The binder covers a surface made mostly of loops, bordered by short stretches of helix, on a thioredoxin-dependent peroxiredoxin from an unclassified Peniophora fungus.

Target sequence: MPHPLLNKPAPTITCPNADGEDFTFTPGASGKPAVVFFVPSVGTYGCSREMCGFRDQLVDGSAFSDKAVDLIGLGPNPVKDIKTWVTDNNINYTVLSDEKGEARKAFQCGKGLMGLSEGRISFVIDNKGIVRDVMDSVINYNGHVKFALKTIEKLNGESKPVAEATPTTTAPPAEPTPSS

Starting binder, a helical miniprotein of 93 residues: SRARRRFRRILRRLKEAAEQFEDVDVDPERVDRFLKKVEEKIENGDFDEEDMANALIEFAELMAQGAKSPRGKRMYKELRDEAIRILREIERR

Predicted complex (target, then binder):
């Protein structure tokens, strides 16, 4: 069955960040698409492969840069464990503590491993805050980064004019007429 | 296959660890169901090797986190690491 939020507004998230400060994120409010991904437990092998994979894709000037996409990770761990892990791994995006499970509940995240673990679920959300695709797989942790990249590229293609020749809206000249 | 024998050995050791270290903060009925399902897939040959390695890694990690004794945590981490080694060998093929 498709995820209940597919093609619906994504919920607003309020969770502590790695510094213990409440962080509120409303997907789409920035005018950028968002990737919101939930991991079963920060610091485990699969979560580390996935989260470091996302870190490695945040390259300035790319379609997946922090200027092009909002990227938010969430784990059920206490703030202290998240702080330690993100610091040790030079994580360059926001990771939130969903220790109370409120964000998982709002996003209707299922569990993994036949109910033994919290789920591994990624949401790609467009610049209007609508969930456009969802990947739910605990064991395919390498696939979530590829899924997010592919779906963001697809959304970007929808927003661009086909064969558009002039993305040349550079900053206007400081003055309208200095030249002859 | 060679991977099938290694997975069977890891599964056997996981079952032994689950019986030995009962003080784990997870639902034992769900643990039993998961291990029976994995055993069924191994014995029937109904599995992708990479998926099976990943499932065993994730399960062992969960059990290590839930284990209350240091010895139990260490045992599950060792079994996780064995499954990781199998995964890396599969990835090199």
């Amino acid at each position: 069955m498709p995820h209940p939020l597919l093609n619906k507004p994504a919920p607003t998230i309020t969770c502590p960040n790695a510094d213990g400060e409440d962080f509120t994120f409303t997907p789409g409010a920035s005018g950028k698409p968002a990737v919101v991904f939930f991991v079963p437990s920060v610091g485990t092998y699969g979560c580390s492969r996935e989260m470091c994979g996302f870190r490695d894709q945040l390259v300035d000037g790319s379609a997946f840069s922090d200027k092009a996409v909002d990227l938010i990770g969430l784990g059920p761990n206490p703030v202290k464990d998240i702080k330690t892990w993100v610091t040790d791994n030079n994580i360059n995006y926001t990771v939130l503590s969903d220790e109370k499970g409120e964000a998982r509940k709002a996003f209707q995240c299922g569990k993994g491993l036949m109910g033994l673990s919290e789920g591994r679920i990624s949401f790609v959300i467009d610049n209007k805050g609508i969930v456009r695709d969802v990947m739910d797989s605990v064991i395919n942790y390498n696939g979530h980064v590829k899924f997010a990249l592919k779906t963001i590229e697809k959304l970007n293609g929808e927003s661009k004019p086909v064969a558009e020749a002039t993305p040349t809206t550079t900053a206007p000249p400081a003055e309208p007429t200095p030249s002859s | 296959s060679r991977a099938r024998r290694r997975f069977r050995r890891i599964l056997r050791r996981l079952k032994e660890a689950a019986e030995q270290f009962e003080d784990v903060d997870v639902d034992p009925e769900r643990v039993d169901r998961f291990l029976k399902k994995v055993e069924e897939k191994i014995e029937n040959g109904d599995f992708d090797e990479e998926d099976m390695a990943n499932a065993l890694i994730e399960f062992a990690e969960l059990m290590a986190q839930g284990a209350k004794s240091p010895r139990g945590k260490r045992m599950y981490k060792e079994l996780r690491d064995e499954a990781i080694r199998i995964l890396r060998e599969i990835e090199r093929r």

On the target, one loop presents the nonpolar side chains of Leu113, Met114 and Leu116, and another presents Val138 and Ile139, followed by Tyr141 and Asn142 in a helix. Ser41, Thr44, Tyr45 and two arginines, Arg49 and Arg120, also lie in the site. The binder meets this surface with helices 2, 3 and 4.

All structures and outcomes here come from structure prediction, and no binding was measured. Each variant is compared with its parent, the best design up to that point.

## Variant 1: D51M, N54H and E61M

Together, D51M, N54H and E61M are predicted to be severely damaging. In the parent's helix 3, Asp51 rests against target Ile139, Asn54 hydrogen-bonds to target Tyr141 and the Ile139 backbone, and Glu61 touches target Thr44 and hydrogen-bonds to the Tyr45 backbone. Methionine cannot replace that last bond, but the variant has no reliable placement on the target, and no single mutation can be blamed.

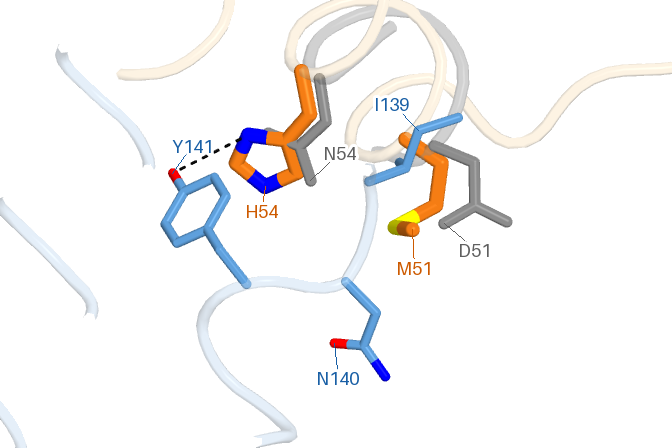
N54H and D51M near Ile139, Asn140 and Tyr141, with old side chains in gray, new ones in orange and target residues in blue. Each close-up shows one of several predicted models, with close polar atoms joined by dashes; the text counts only contacts that most of the models share.

## Variant 2: R30Y, Q65E and E91M

With R30Y, Q65E and E91M, the modelled interaction gets much weaker. The parent's Arg30 hydrogen-bonds to the backbone of target Gly115, Gln65 hydrogen-bonds to target Ser41, and Glu91 forms a salt bridge with target Arg49. Methionine cannot pair with a charge, yet the binder's position becomes too uncertain to show which change matters.

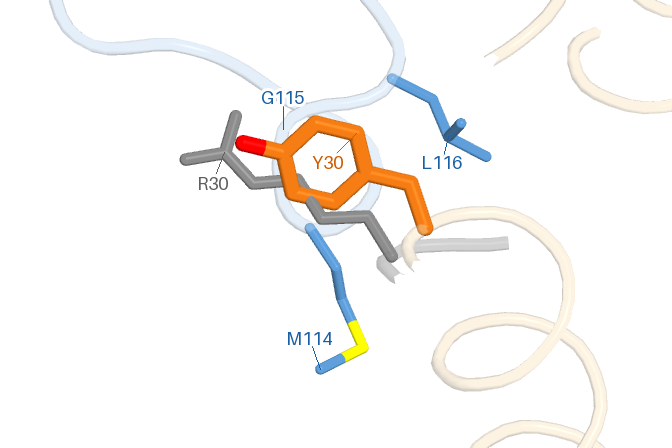
R30Y beside target Met114, Gly115 and Leu116.

## Variant 3: F34V

F34V alone is predicted to be highly damaging. The parent's Phe34, in helix 2, touches target Leu113, Met114 and Leu116 at once. Valine is also hydrophobic but probably too short to span them, and no dependable arrangement of the complex emerges.

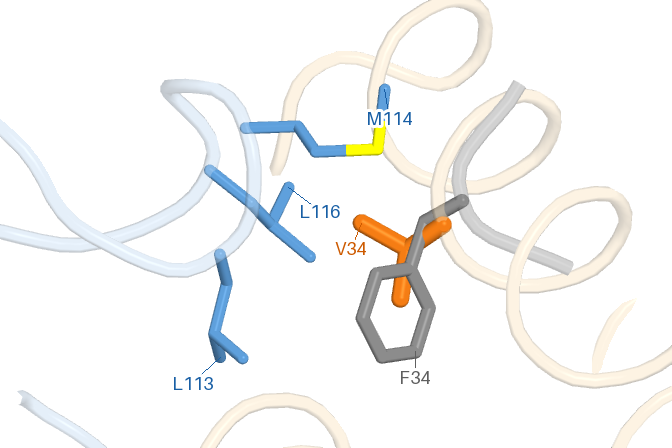
F34V with target Leu113, Met114 and Leu116.

## Variant 4: N54H

On its own, N54H makes the modelled interaction weaker. Like asparagine, histidine lies against target Ile139 and Tyr141 and makes both hydrogen bonds, so the contacts do not explain the loss. The milder outcome suggests that N54H was not the only problem in variant 1.

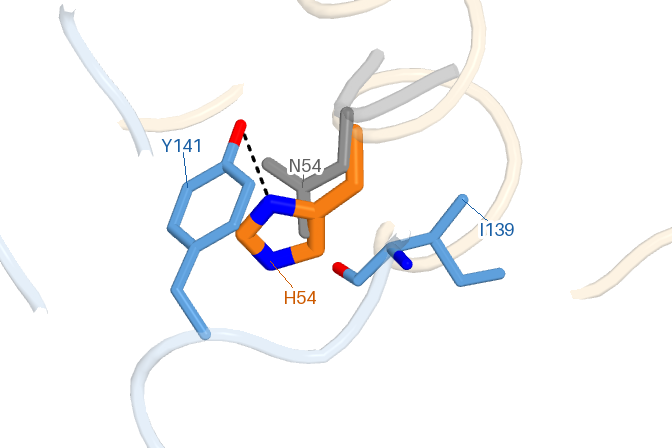
N54H next to target Ile139 and Tyr141.

## Variant 5: L62Q and I84A

The pair L62Q and I84A is predicted to do serious damage. In the parent, Leu62 of helix 3 meets target Leu116 and Ser117, while Ile84 of helix 4 leans on target Tyr45. One mutation puts a polar amide beside a leucine, and the other withdraws bulk from an aromatic ring. Either could explain why the binder can no longer be placed with confidence.

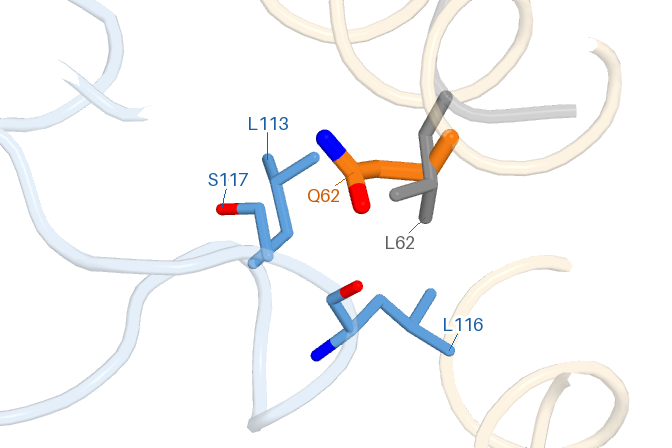
L62Q near target Leu113, Leu116 and Ser117.

## Variant 6: E58V and E61L

Combining E58V and E61L weakens the modelled interaction sharply. The parent's Glu58 touches target Leu113 and Val138 and forms a salt bridge with Arg120, while Glu61 bonds to the target's Tyr45 backbone. Neither new side chain can make these polar contacts, and the predicted docking becomes unreliable. Both variants that replace Glu61 have fared badly, although neither isolates it.

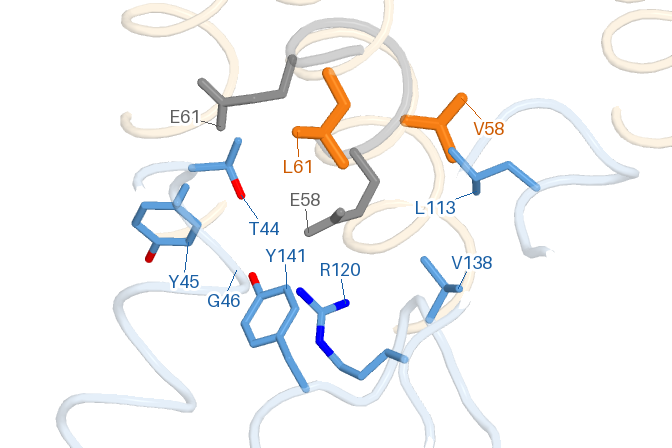
E58V and E61L laid onto the parent's pose, with target residues including Thr44, Tyr45, Arg120 and Val138.

## Variant 7: R30K and A55M

R30K with A55M is predicted to be advantageous, and this variant becomes the parent. Lys30 keeps arginine's contact with target Leu116 but loses the hydrogen bond to Gly115. In helix 3, Ala55 only grazed target Ile139, whereas the longer Met55 settles against it. Better hydrophobic packing is a plausible source of the gain, though the two mutations are not separated.

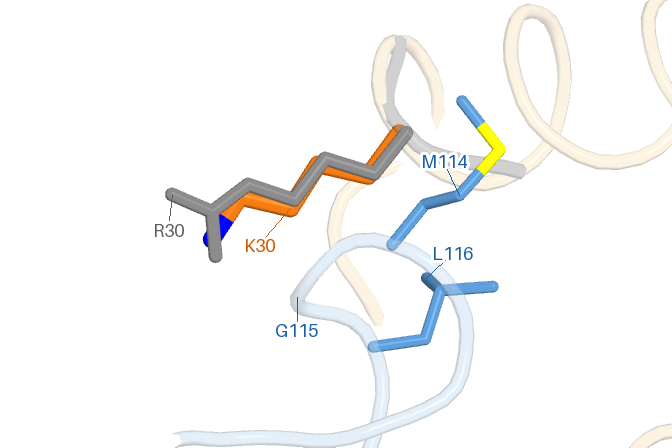
R30K beside target Met114, Gly115 and Leu116.

## Variant 8: K37F

The modelled interaction gets stronger with K37F, which is carried forward. Both side chains reach from helix 2 to target Met114. The partner is unchanged, but an aromatic ring probably suits methionine's nonpolar, sulfur-containing side chain better than flexible, charged lysine does.

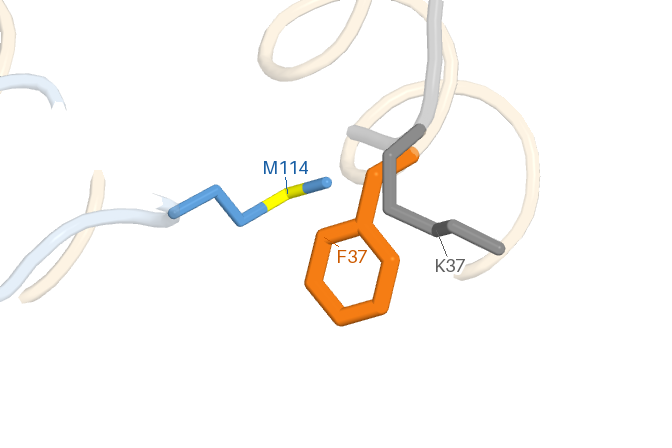
K37F against target Met114.

## Variant 9: D32E

D32E is predicted to be tolerated, with no real gain, so the parent stays. Neither acidic side chain at this helix 2 position makes lasting contact with the target.

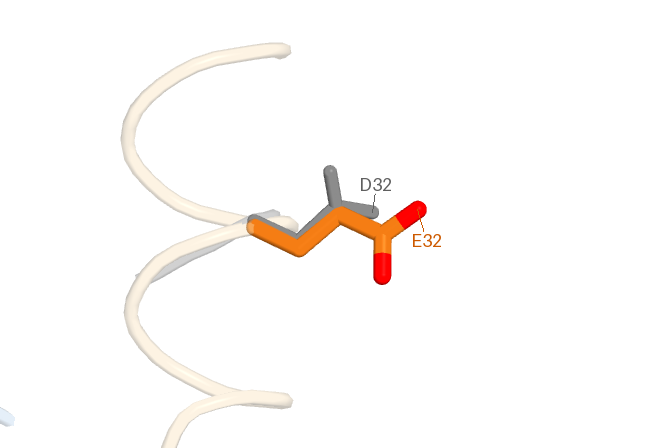
D32E, with no target residue near enough to draw.

## Variant 10: D48S and M75R

D48S and M75R leave the modelled interaction essentially unchanged and are not kept. Binder position 48 lies in a loop and position 75 in helix 4. Neither engages the target consistently before or after, which may explain why the changes in charge pass unnoticed.

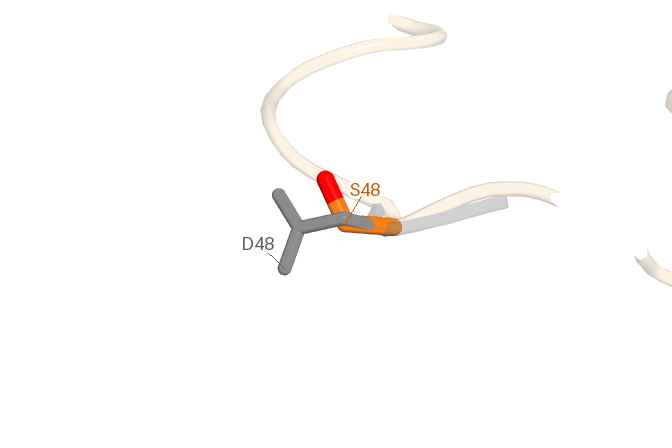
D48S, with no target residue in range.

## Variant 11: K30N

The prediction for K30N is neutral, and the parent keeps lysine. Asn30 still touches target Leu116, and binder Leu62 picks up a contact with target Ser117. A long, positive side chain therefore seems unnecessary at position 30.

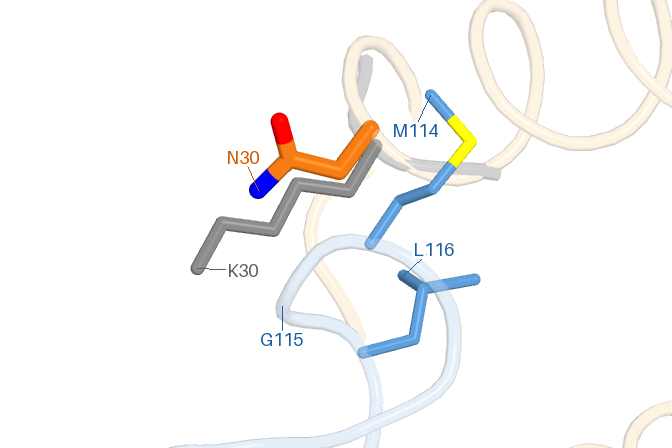
K30N near target Met114, Gly115 and Leu116.

## Variant 12: R33E, E50K and E58A

R33E, E50K and E58A are predicted to be tolerated as a group, and are not adopted. Binder residue 33 only brushes target Met114 either way, and residue 50 has no regular partner. Ala58 still touches target Leu113 but gives up Val138 and the Arg120 salt bridge. Meanwhile, binder Asn54 loses its contacts with target Ile139, and Leu62 gains one with target Ser117.

The salt bridge thus appears dispensable here, unless the other mutations compensate. This points suspicion in variant 6 toward E61L or the branched shape of valine.

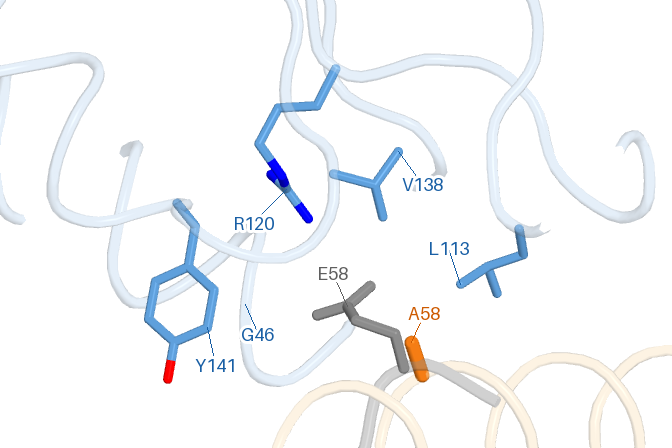
E58A among target residues including Leu113, Arg120 and Val138.

## Variant 13: I84M

I84M gives a weaker modelled interaction and is set aside. Methionine touches target Tyr45 just as isoleucine does, so the contacts offer no explanation. The stiffer, branched isoleucine may simply fit the ring better.

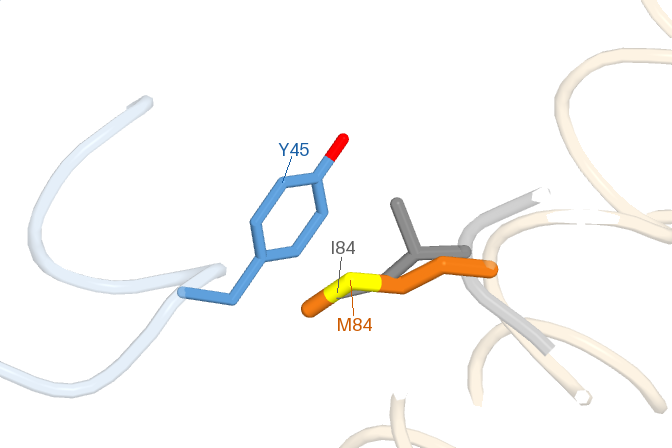
I84M against target Tyr45.

## Variant 14: I57L, L62A and Q65L

Three mutations in helix 3, I57L, L62A and Q65L, strengthen the modelled interaction and give a new parent. Ile57 touched only target Tyr45, whereas Leu57 reaches both Tyr45 and Tyr141. Ala62 largely withdraws from target Leu116, and Leu65 trades the hydrogen bond to target Ser41 for glancing contact with Ser41 and Thr44. Binder Lys30 also comes to rest against target Gly115. Bridging the two tyrosines may outweigh the lost contacts, but the gain belongs to the set.

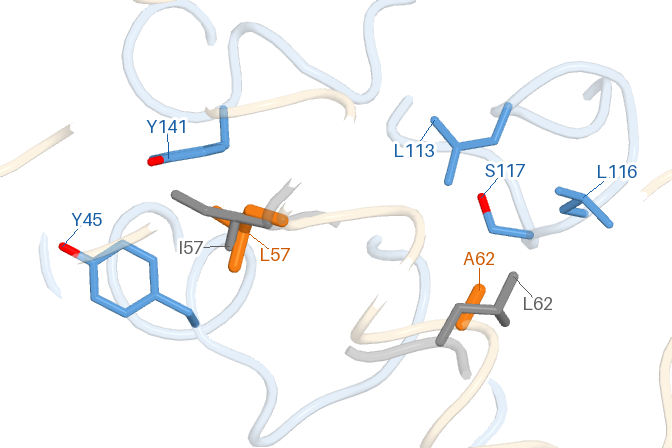
I57L and L62A with target residues including Tyr45, Leu116 and Tyr141.

## Variant 15: E50Y

E50Y makes little difference to the modelled interaction and is not retained. Glu50 only skims target Asn142, while Tyr50 hydrogen-bonds to it. However, binder Asn54 loses its bond to the target's Ile139 backbone, so the two changes may cancel.

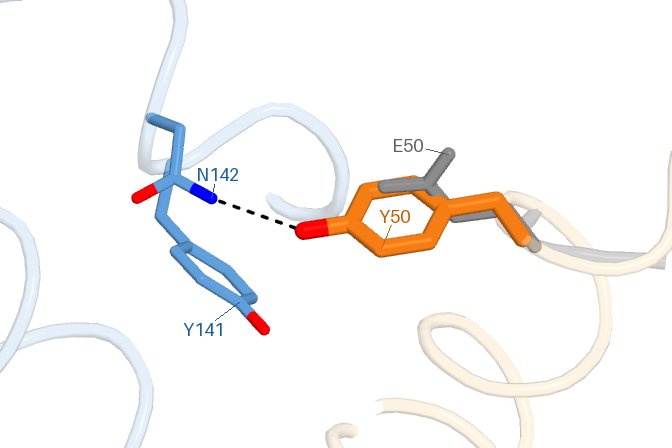
E50Y near target Tyr141 and Asn142.

## Variant 16: A62I and I84M

A62I together with I84M is predicted to be damaging. Ile62 restores contact with target Leu116 and Ser117, and Met84 stays against target Tyr45, but binder Leu57 loses target Tyr141. Because I84M was already unfavorable alone, the loss cannot be assigned to A62I.

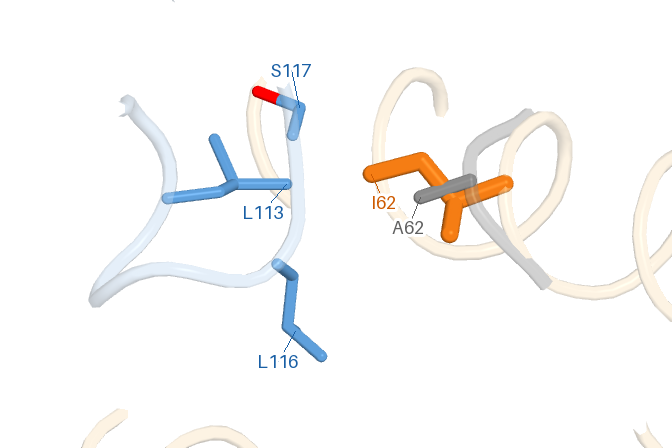
A62I beside target Leu113, Leu116 and Ser117.

## The resulting design

The best design is variant 14, which carries R30K, K37F, A55M, I57L, L62A and Q65L. Its modelled interaction is much stronger than that of the starting binder, and its interface is predicted with confidence.

Final sequence: SRARRRFRRILRRLKEAAEQFEDVDVDPEKVDRFLKFVEEKIENGDFDEEDMANMLLEFAEAMALGAKSPRGKRMYKELRDEAIRILREIERR

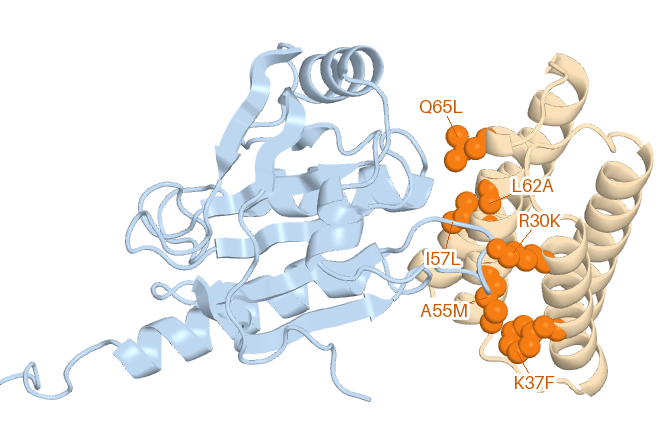
The final complex, with the target in pale blue, the binder in pale orange and side chains that differ from the start as orange spheres.

## What this target wants

The predictions favor hydrophobic side chains of the right shape. Against the target's Leu113, Met114 and Leu116 loop, they favor phenylalanine at binder positions 34 and 37, supported by the untested Phe59. Isoleucine at 84 suits target Tyr45. Met55 against target Ile139 and Leu57 between the target's two tyrosines both belong to improved variants, though neither was tested alone.

Among polar binder residues, asparagine is preferred to histidine at 54, facing target Ile139 and Tyr141. Glu61, bonded to the target's Tyr45 backbone, and Glu91, paired with target Arg49, are prudent to keep, although they were only replaced alongside other mutations. The hydrogen bonds from binder positions 30 and 65 seem expendable, as may be the Glu58 salt bridge.

The predictions argue most clearly against shrinking Phe34 to valine, placing methionine at 84, and replacing several polar interface residues with nonpolar ones at once. Mutations away from the interface bring no predicted benefit here, and an added contact need not help when another is lost.